The target is a calcium-binding protein, possibly one domain of it: MVEEAIVDCYNESEQVTGLYTMIEDNLAVPFETTVLGVPVTVVRVQLTLRDEIVAVCRRAGTRQTVPLLDLPLPSPPPAGSEWIAAYHHWRRGG
The starting binder is a nanobody, a single antibody domain of 112 residues: EVQLVESGGGLVQAGGSLRLSCVASGIIVEDRILAWYRQPPGNERDWVATIIRDLTVYADSVKGRFTVSRDNAKNTLYLQMNSLEPEDTATYYCWDVVRKIWGQGTLVTVSS

Here is the predicted structure of the unmutated complex.
């Protein structure tokens, strides 16, 4: 039970790290979007210590992180956004 | 001591097909995030495809023509290449995305 949970966490951490690497290498930044009605500039992505991929956003001289899975994409989406879609798919168990 | 060994490259005419193999040792292919890259002569390496569990993602230039698969019993990653074009000429590399380990590559030459 505990050993299975530890193995599952390791495999998931490896997979998220790989997704992060592909997003970091391929997602065209900077790009602008709107989060909760506020325009922000996404300047990069970051992998947290909890194995979550976040967008680093700039707004009026400050920086905030937004979970990448919650980030609205502009229309048209930036180049490399198919990797964000892959991350959505991966999270759903696919 | 992880090793990735590509094979199956060769000379093929445009419109033809070829299957590349990447045999892994020191890792278990089923558990890893693996990718195919290619380097056209005199150019930088370009991403081709990545496999994550049962999800595969392809570069637009190969989508519909190339297919990635695994054979877990043989610890091998495959790249099936169909409808080959001269622009597909390159050295093809297998890549462990997390560990950043390349294979030695296998040359594919597509003649018109």
């Amino acid at each position: 039970m505990v050993e299975e949970a530890i193995v599952d966490c390791y495999n998931e951490s490896e997979q998220v790290t790989g997704l992060y690497t592909m997003i970091e290498d391929n997602l065209a930044v900077p790009f602008e979007t709107t989060v909760l009605g506020v325009p922000v500039t996404v300047v990069r992505v970051q992998l947290t210590l909890r194995d979550e991929i976040v967008a680093v956003c700039r707004r009026a001289g400050t920086r905030q992180t937004v979970p990448l899975l919650d980030l609205p994409l502009p229309s048209p989406p930036p180049a490399g956004s198919e990797w964000i879609a892959a991350y959505h798919h991966w999270r759903r168990g696919g | 001591e992880v090793q990735l060994v590509e094979s199956g490259g060769g000379l093929v005419q445009a419109g033809g097909s070829l299957r590349l193999s990447c045999v892994a040792s020191g890792i278990i292919v089923e558990d890893r995030i693996l990718a195919w890259y290619r380097q056209p002569p005199g150019n930088e390496r370009d991403w081709v495809a990545t496999i994550i569990r049962d999800l595969t993602v392809y570069a637009d230039s190969v989508k519909g023509r190339f297919t990635v698969s695994r054979d877990n019993a043989k610890n091998t990653l495959y790249l099936q290449m169909n409808s080959l074009e001269p622009e597909d000429t390159a050295t093809y590399y297998c890549w462990d995305v997390v560990r950043k380990i390349w294979g030695q590559g296998t040359l594919v030459t597509v003649s018109s």

Residues are numbered sequentially along each chain shown. The target site is mostly helical. One stretch runs from Glu14 through Gln15, Gly18, Leu19 and Met22 to Asn26, and another from Glu82 and Trp83 through Ala85, Ala86 and His89 to Trp90. Tyr10, Gly93 and Gly94 lie in loops beside them. The surface is largely greasy and aromatic, with acidic residues at its edges.

Every structure and every verdict on binding here is a computed prediction, derived from scoring modelled interfaces, and none has been measured. Each mutant is compared with the reference, the best design so far. At the outset that is the starting binder, whose modelled placement on the target is too uncertain to yield contacts.

Mutant 1: Val98 and Arg99

The mutations are Val98 to Phe and Arg99 to Tyr, neighbours in CDR3 of the binder. One enlarges a small greasy side chain; the other swaps a positive charge for an aromatic ring. No reliable contacts are available for the old residues.

When both are introduced into the reference, binding to the target is predicted to be weakened. The starting binder remains the reference. The mutant's placement is also uncertain, so the contacts offer no explanation.

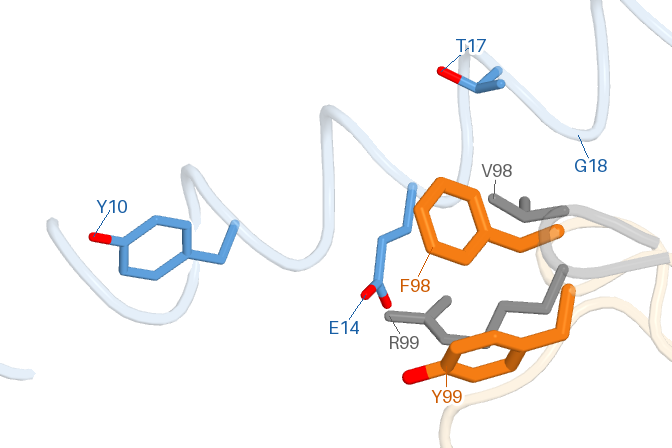
Val98 to Phe and Arg99 to Tyr, with the old side chains gray, the new ones orange and target residues Tyr10, Glu14, Thr17 and Gly18 blue. Dashes in these pictures mark polar contacts in a single prediction; the text counts only contacts that most of the models share.

Mutant 2: Val97

Val97, also in CDR3, becomes Phe. This is a pure gain in size and aromaticity, at a residue whose contacts cannot yet be read.

Following Val97 to Phe, the binder–target complex shows impaired predicted binding, and the reference stays as it was. The new placement is no clearer, so the cause is open.

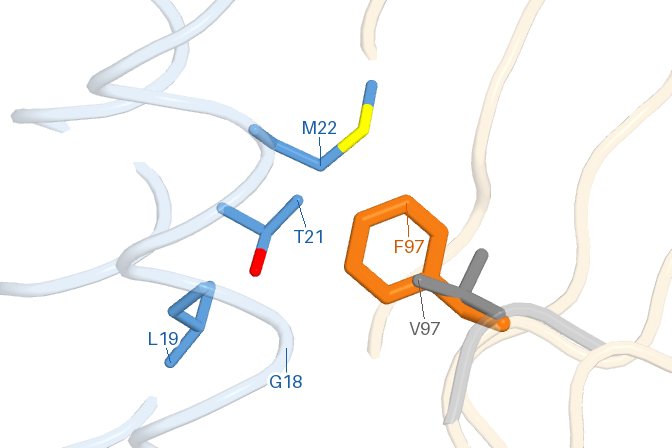
Val97 to Phe, with the old binder laid onto the new pose, near target residues Gly18, Leu19, Thr21 and Met22.

Mutant 3: Ile33 and Leu55

Ile33 in CDR1 becomes Phe, and Leu55 in CDR2 becomes Met. Both old residues are greasy, and neither has readable contacts.

For Ile33 to Phe with Leu55 to Met, the predicted outcome is a gain of affinity. This mutant becomes the reference, and its contacts can now be read. Phe33 lies against the target's Tyr10, Gln15, Leu19 and Trp90, while its backbone hydrogen-bonds to Tyr10. Met55 rests on Ala85, Ala86 and His89. An aromatic ring plausibly suits such greasy, aromatic surroundings, but the two mutations' shares cannot be separated.

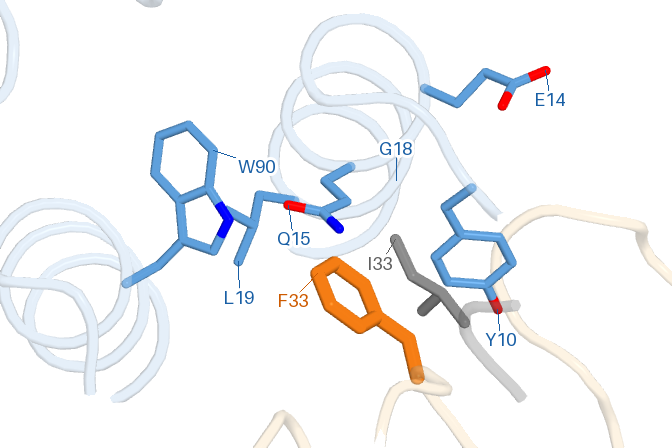
Ile33 to Phe beside target residues Tyr10, Glu14, Gln15, Gly18, Leu19 and Trp90.

Mutant 4: Ile28 and Asp96

Ile28 in CDR1 becomes Asn, and Asp96 in CDR3 becomes Ser. In the reference, Ile28 touches the target's Val7, and Asp96 both touches Tyr10 and hydrogen-bonds to it.

The likely effect of Ile28 to Asn with Asp96 to Ser is that predicted binding gets much weaker. The reference is kept. No dependable contacts replace the old ones. Placing polar Asn where Ile met Val7 may contribute, though the pair does not show which change matters more.

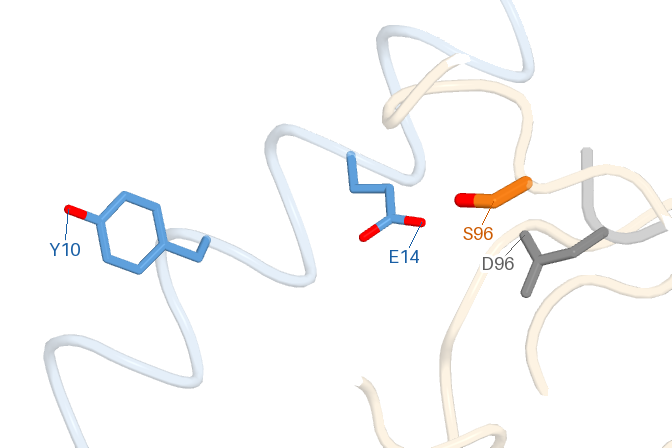
Asp96 to Ser near target residues Tyr10 and Glu14.

Mutant 5: Met55 and Val98

Met55 goes back to Leu, and Val98 becomes Thr, which is similar in size but more polar. Met55 covers the target's Ala85, Ala86 and His89; Val98 sits against Tyr10 and Glu14.

Assessed by prediction, the binder with Met55 to Leu and Val98 to Thr underperforms the reference by a wide margin, so the reference stands. Its contacts are no longer defined. The polar hydroxyl of Thr may suit this spot less well than Val, but the loss could equally belong to Leu55.

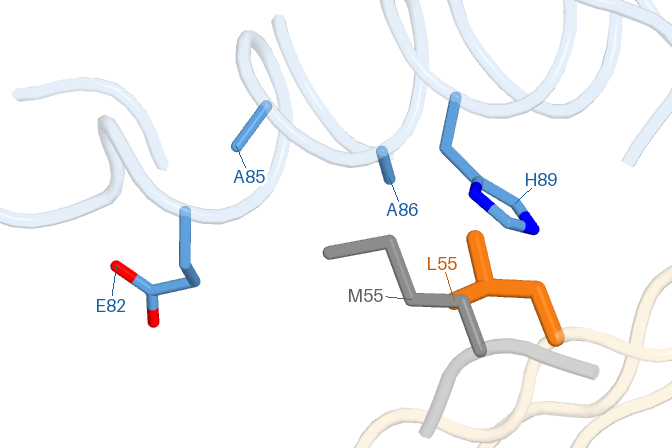
Met55 to Leu near target residues Glu82, Ala85, Ala86 and His89.

Mutant 6: Phe33, Val57 and Val98

Three mutations come together: Phe33 to Met, Val57 to Leu in CDR2, and Val98 to Asn. Phe33 holds the contacts described above, Val57 lies against the target's Glu82 and Trp83, and Val98 touches Tyr10 and Glu14.

Relative to the reference, the three mutations are predicted to weaken the association with the target. They are not carried forward. The model no longer gives a clear placement. Losing the aromatic ring at 33 is one possible cause among three.

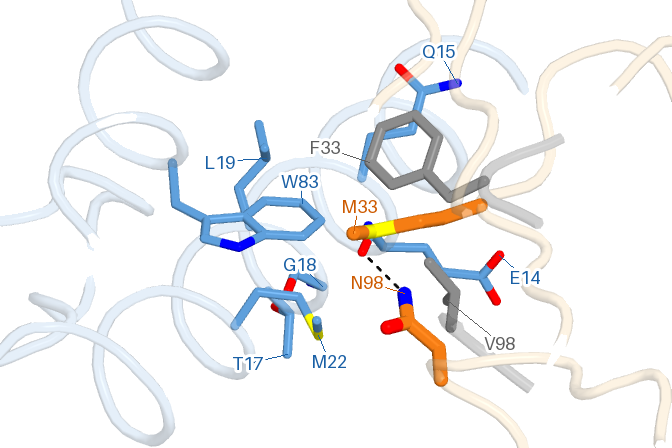
Phe33 to Met and Val98 to Asn, with target residues including Gln15, Gly18, Leu19, Met22 and Trp83.

Mutant 7: Ile52 and Arg53

In CDR2, Ile52 becomes Thr and Arg53 becomes Asp. Ile52 touches the target's Trp83. The Arg53 side chain hydrogen-bonds to Gln15 and to the backbone of Trp90, and also lies against Trp90 and Gly94.

When Ile52 to Thr and Arg53 to Asp are introduced into the reference, binding to the target is predicted to be greatly weakened. The reference is unchanged. No settled contacts remain. Asp is shorter than Arg and carries the opposite charge, so it probably cannot replace Arg53's contacts; the effect of Thr52 is not isolated.

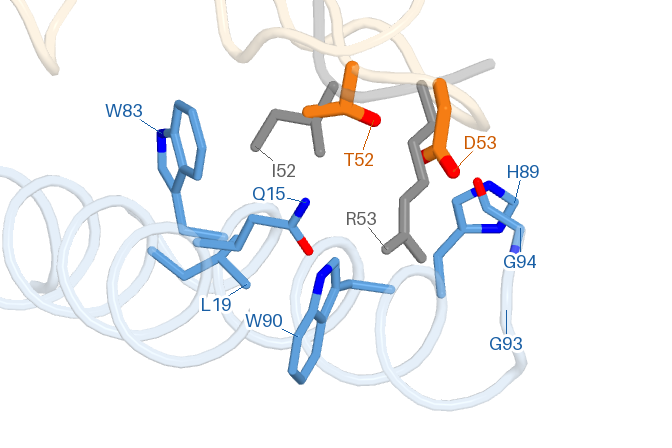
Arg53 to Asp and Ile52 to Thr, laid onto the earlier design's pose, near target residues including Gln15, Trp83, Trp90 and Gly94.

Mutant 8: Val98

Val98, which rests on the target's Tyr10 and Glu14, becomes Pro. This is the only mutation.

Following Val98 to Pro, the binder–target complex shows severely impaired predicted binding, and the reference is retained. The contacts become unreadable. Proline is rigid, so it may force CDR3 into a less suitable shape.

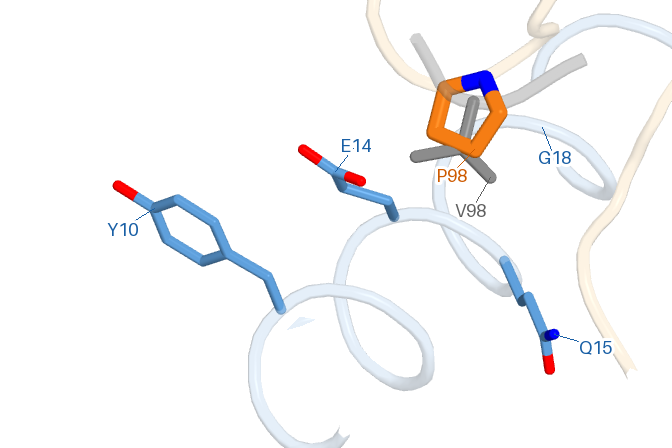
Val98 to Pro near target residues Tyr10, Glu14, Gln15 and Gly18.

Mutant 9: Asp96 and Arg99

Asp96 becomes Asn, and Arg99 becomes Lys. Asp96 touches and hydrogen-bonds to the target's Tyr10. Arg99 forms salt bridges with Asp8 and Glu14, hydrogen-bonds through its side chain to the backbone of Cys9, and lies against Asp8 and Tyr10.

For Asp96 to Asn with Arg99 to Lys, the predicted outcome is a loss of affinity. The reference remains. Its contacts are not reproduced with any certainty. Lys keeps the positive charge, so if position 99 is responsible, charge alone is probably not enough there.

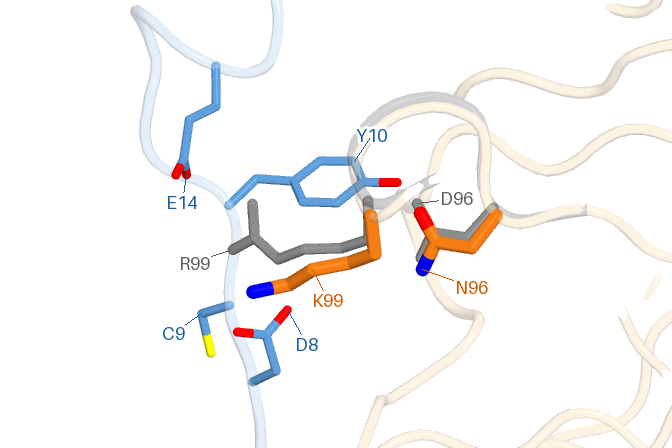
Arg99 to Lys and Asp96 to Asn, laid onto the earlier design's pose, near target residues Asp8, Cys9, Tyr10 and Glu14.

Mutant 10: Thr50

Thr50, in CDR2, becomes Gly, which removes the side chain altogether. Thr50 sits against the target's Trp83.

The likely effect of Thr50 to Gly is that predicted binding gets much stronger, and this mutant becomes the reference. Gly50 keeps only a marginal contact with Trp83. Elsewhere, the binder's Arg32 gains a hydrogen bond to Tyr10, Tyr37 meets Met22, and Trp47 meets Asn26. Removing bulk probably lets neighbouring residues settle more closely.

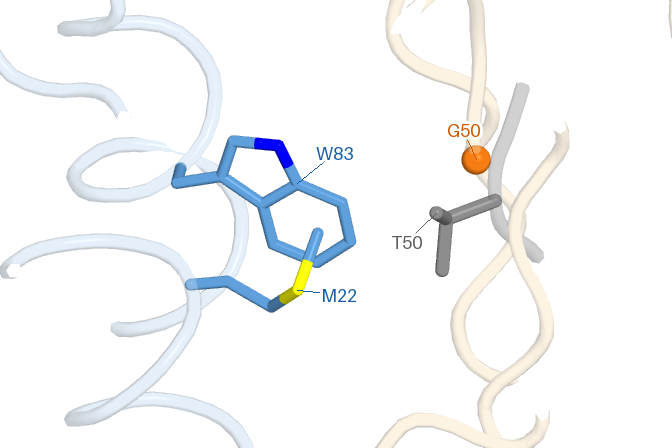
Thr50 to Gly near target residues Met22 and Trp83.

Mutant 11: Ile27, Phe33 and Tyr58

The mutations are Ile27 to Leu and Phe33 to Leu in CDR1, and Tyr58 to Thr in CDR2. Ile27 only grazes the target's Val7 and Asp8, and Tyr58 only grazes Glu82. Phe33 lies against Tyr10, Gln15, Leu19 and Trp90.

Assessed by prediction, the triple mutant underperforms the reference, which is kept. Leu33 touches Gly18, Leu19, Met22 and Trp83, and its backbone hydrogen-bonds to Tyr10. Arg32 loses its hydrogen bond to Tyr10, and Lys100 its contact with Thr21. There are gains too: the backbone of Asp31 bonds to Gln15, Ile52 reaches Trp90, and Val97 reaches Thr21. Losing the aromatic ring at 33 may matter, but the contacts do not settle it.

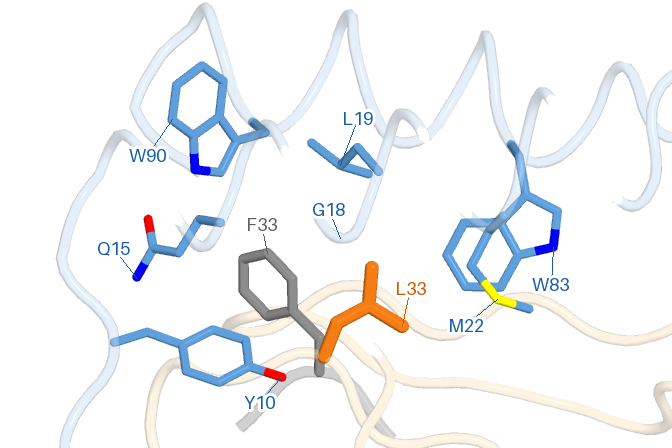
Phe33 to Leu near target residues including Tyr10, Gln15, Leu19, Met22 and Trp90.

Mutant 12: Arg32 and Arg53

Arg32 in CDR1 becomes Glu, and Arg53 becomes Phe. Arg32 forms a salt bridge with the target's Asp8, hydrogen-bonds to that residue's backbone and to Tyr10, and touches both. Arg53 hydrogen-bonds to the backbones of Trp90 and Gly94 and lies against them.

Relative to the reference, Arg32 to Glu with Arg53 to Phe is predicted to weaken the association with the target drastically. The reference is unchanged. No clear placement survives. Glu32 would bring negative charge towards Asp8, a likely source of repulsion, while Phe53 cannot make Arg53's side-chain hydrogen bonds.

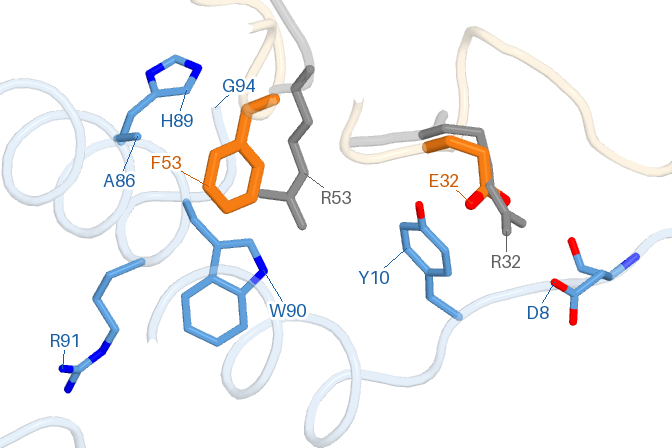
Arg53 to Phe and Arg32 to Glu, laid onto the earlier design's pose, near target residues including Asp8, Tyr10, Trp90 and Gly94.

Mutant 13: Val98 again

Val98 to Pro is tried once more, now with Gly50 present. Val98 still touches the target's Tyr10 and Glu14.

When Val98 to Pro is introduced into the reference, binding to the target is predicted to be weakened, and the reference stays. Pro98 keeps Glu14 but not Tyr10, and the whole pose shifts. Arg32 exchanges its bonds to Asp8 and Tyr10 for a salt bridge with Glu14, while Phe33 gains Gly18 and Met22. Proline's rigidity again offers a plausible reason.

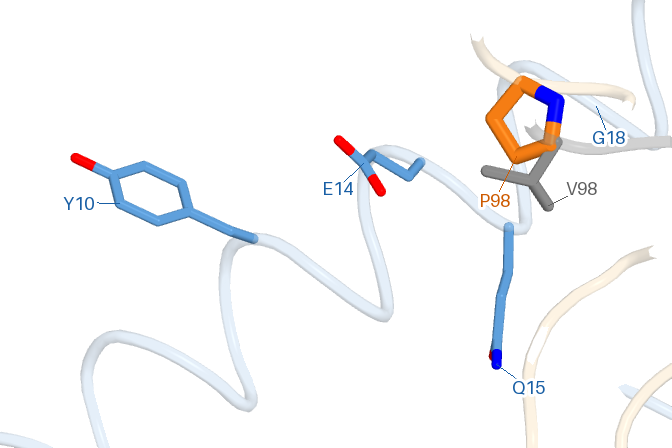
Val98 to Pro, in the Gly50 background, near target residues Tyr10, Glu14, Gln15 and Gly18.

Mutant 14: Val97 again

Val97 to Phe also returns in the new background. Val97 touches the target's Gly18 and Met22.

Following Val97 to Phe, the binder–target complex shows essentially unchanged predicted binding, and the reference is not replaced. Phe97 keeps both contacts and adds Leu19 and Trp83, as its larger ring allows, while Lys100 loses Thr21. Why the wider contact brings no predicted benefit is unclear.

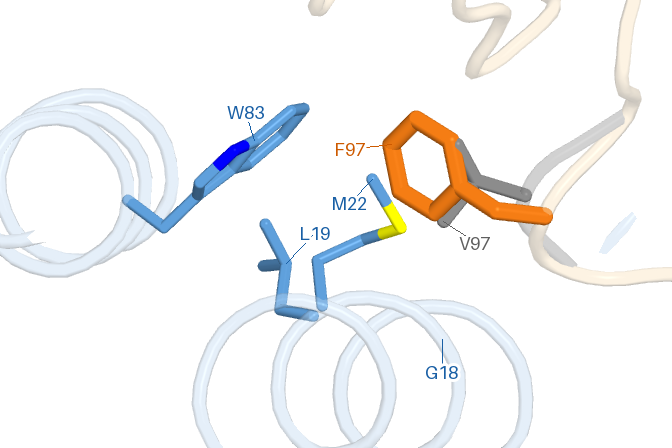
Val97 to Phe, in the Gly50 background, near target residues Gly18, Leu19, Met22 and Trp83.

Mutant 15: Ile28 and Arg32

In CDR1, Ile28 becomes Thr and Arg32 becomes Lys. Ile28 touches the target's Val7; Arg32 has its salt bridge and hydrogen bonds at Asp8 and Tyr10.

For Ile28 to Thr with Arg32 to Lys, the predicted outcome is no real change in affinity, and the reference stays. Thr28 has no lasting contact, and Lys32 only skims Glu14. The pose shifts, and Phe33 trades Tyr10, Gln15 and Trp90 for Gly18, Met22 and Trp83. Those new greasy contacts may offset what is lost.

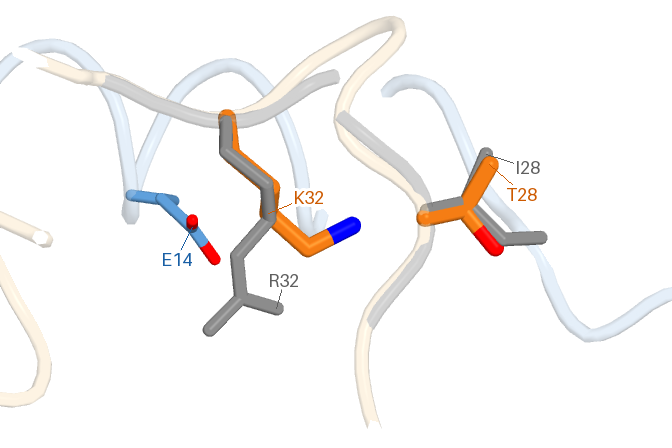
Arg32 to Lys and Ile28 to Thr, with the old binder laid onto the new pose, near target residue Glu14.

Mutant 16: Arg32, Ile52 and Val97

The mutations are Arg32 to Met, Ile52 to Leu and Val97 to Phe. Arg32 has the polar contacts just described, Ile52 lies against the target's Leu19, and Val97 touches Gly18 and Met22.

The likely effect of the three mutations is that predicted binding gets stronger, and this mutant becomes the reference. Met32 has no lasting contact. Leu52 touches Leu19, Ala86 and Trp90, and Phe97 touches Gly18, Met22 and Trp83. Phe33 loses Leu19 and Trp90, and Trp47 loses Met22. Broader greasy contact probably outweighs the lost polar bonds. Phe97 alone changed little in this same background, so the gain needs Met32, Leu52 or some combination.

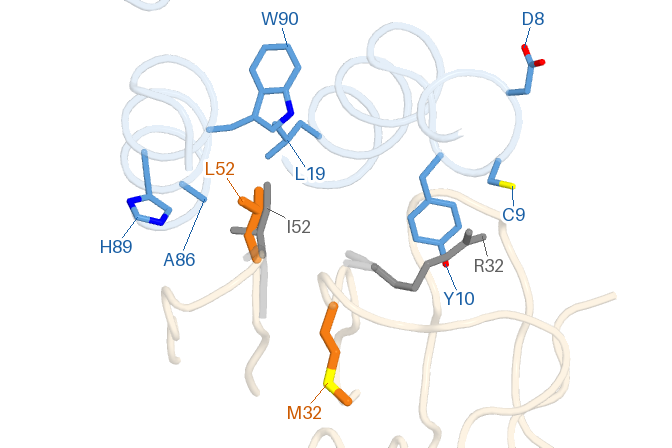
Ile52 to Leu and Arg32 to Met near target residues including Asp8, Tyr10, Leu19, Ala86 and Trp90.

Mutant 17: Glu30, Phe97 and Arg99

Glu30 in CDR1 becomes Ser, Phe97 becomes Ile, and Arg99 becomes Asn. Glu30 has no lasting contact, Phe97 touches the target's Gly18, Met22 and Trp83, and Arg99 touches Tyr10.

Assessed by prediction, the triple mutant falls far short of the reference, which is retained. Ile97 meets the same three residues as Phe97, but Asn99 makes no lasting contact. Leu52 loses Ala86, while Phe33 gains Trp90. The shorter, uncharged Asn may be part of the cause, though the three effects are not separated.

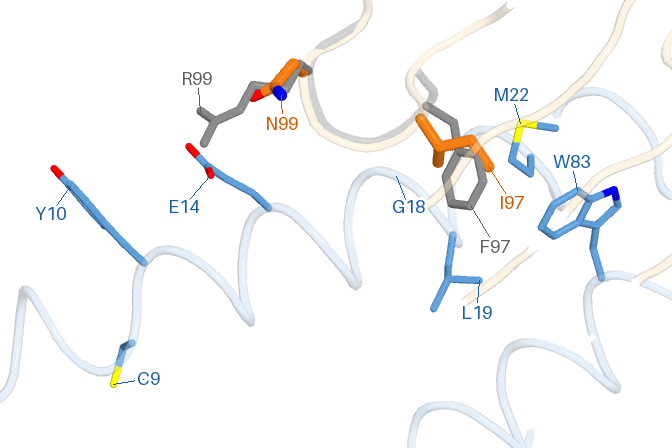
Phe97 to Ile and Arg99 to Asn near target residues including Tyr10, Glu14, Gly18, Met22 and Trp83.

The best design

The best design overall is mutant 16, predicted to bind far better than the starting binder: EVQLVESGGGLVQAGGSLRLSCVASGIIVEDMFLAWYRQPPGNERDWVAGILRDMTVYADSVKGRFTVSRDNAKNTLYLQMNSLEPEDTATYYCWDFVRKIWGQGTLVTVSS

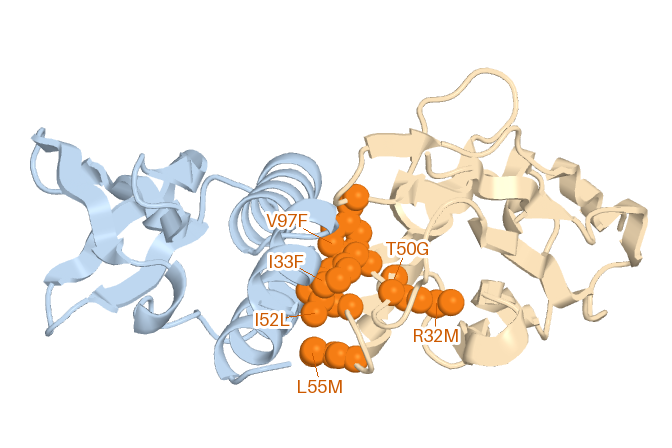
The whole final complex, with the target pale blue, the binder pale orange and the side chains that differ from the start shown as orange spheres.

What this target wants from a binder

The predictions favor a greasy centre. In the final model, Leu52, Met55, Val57, Trp95 and Phe97 of the binder cover the target's helices, helped by Tyr37 and Trp47 from the framework. Position 50 gives the clearest lesson: Gly is strongly preferred to Thr, probably because space matters there more than contact.

Phe is favored at 33 and Met at 55, although neither was tested alone. Position 98 favors Val: Pro fails alone in two backgrounds, and Phe, Thr and Asn all appear in weaker combinations. Phe at 97 depends on its surroundings, being unfavorable at first, neutral later and then part of a gain.

Polar contacts matter at the rim. Arg53 bonds to Gln15 and the backbone of Gly94, and Asp or Phe there accompanies large losses. Arg99 is best kept, since Tyr, Lys and Asn all come with losses. Asp96 also looks worth keeping, though it was never changed alone. Lys63 pairs with Glu82, whereas Asp60 places like charge near it. Position 32 is more tolerant: Lys and Met both occur in acceptable designs, but Glu, facing Asp8, is best avoided.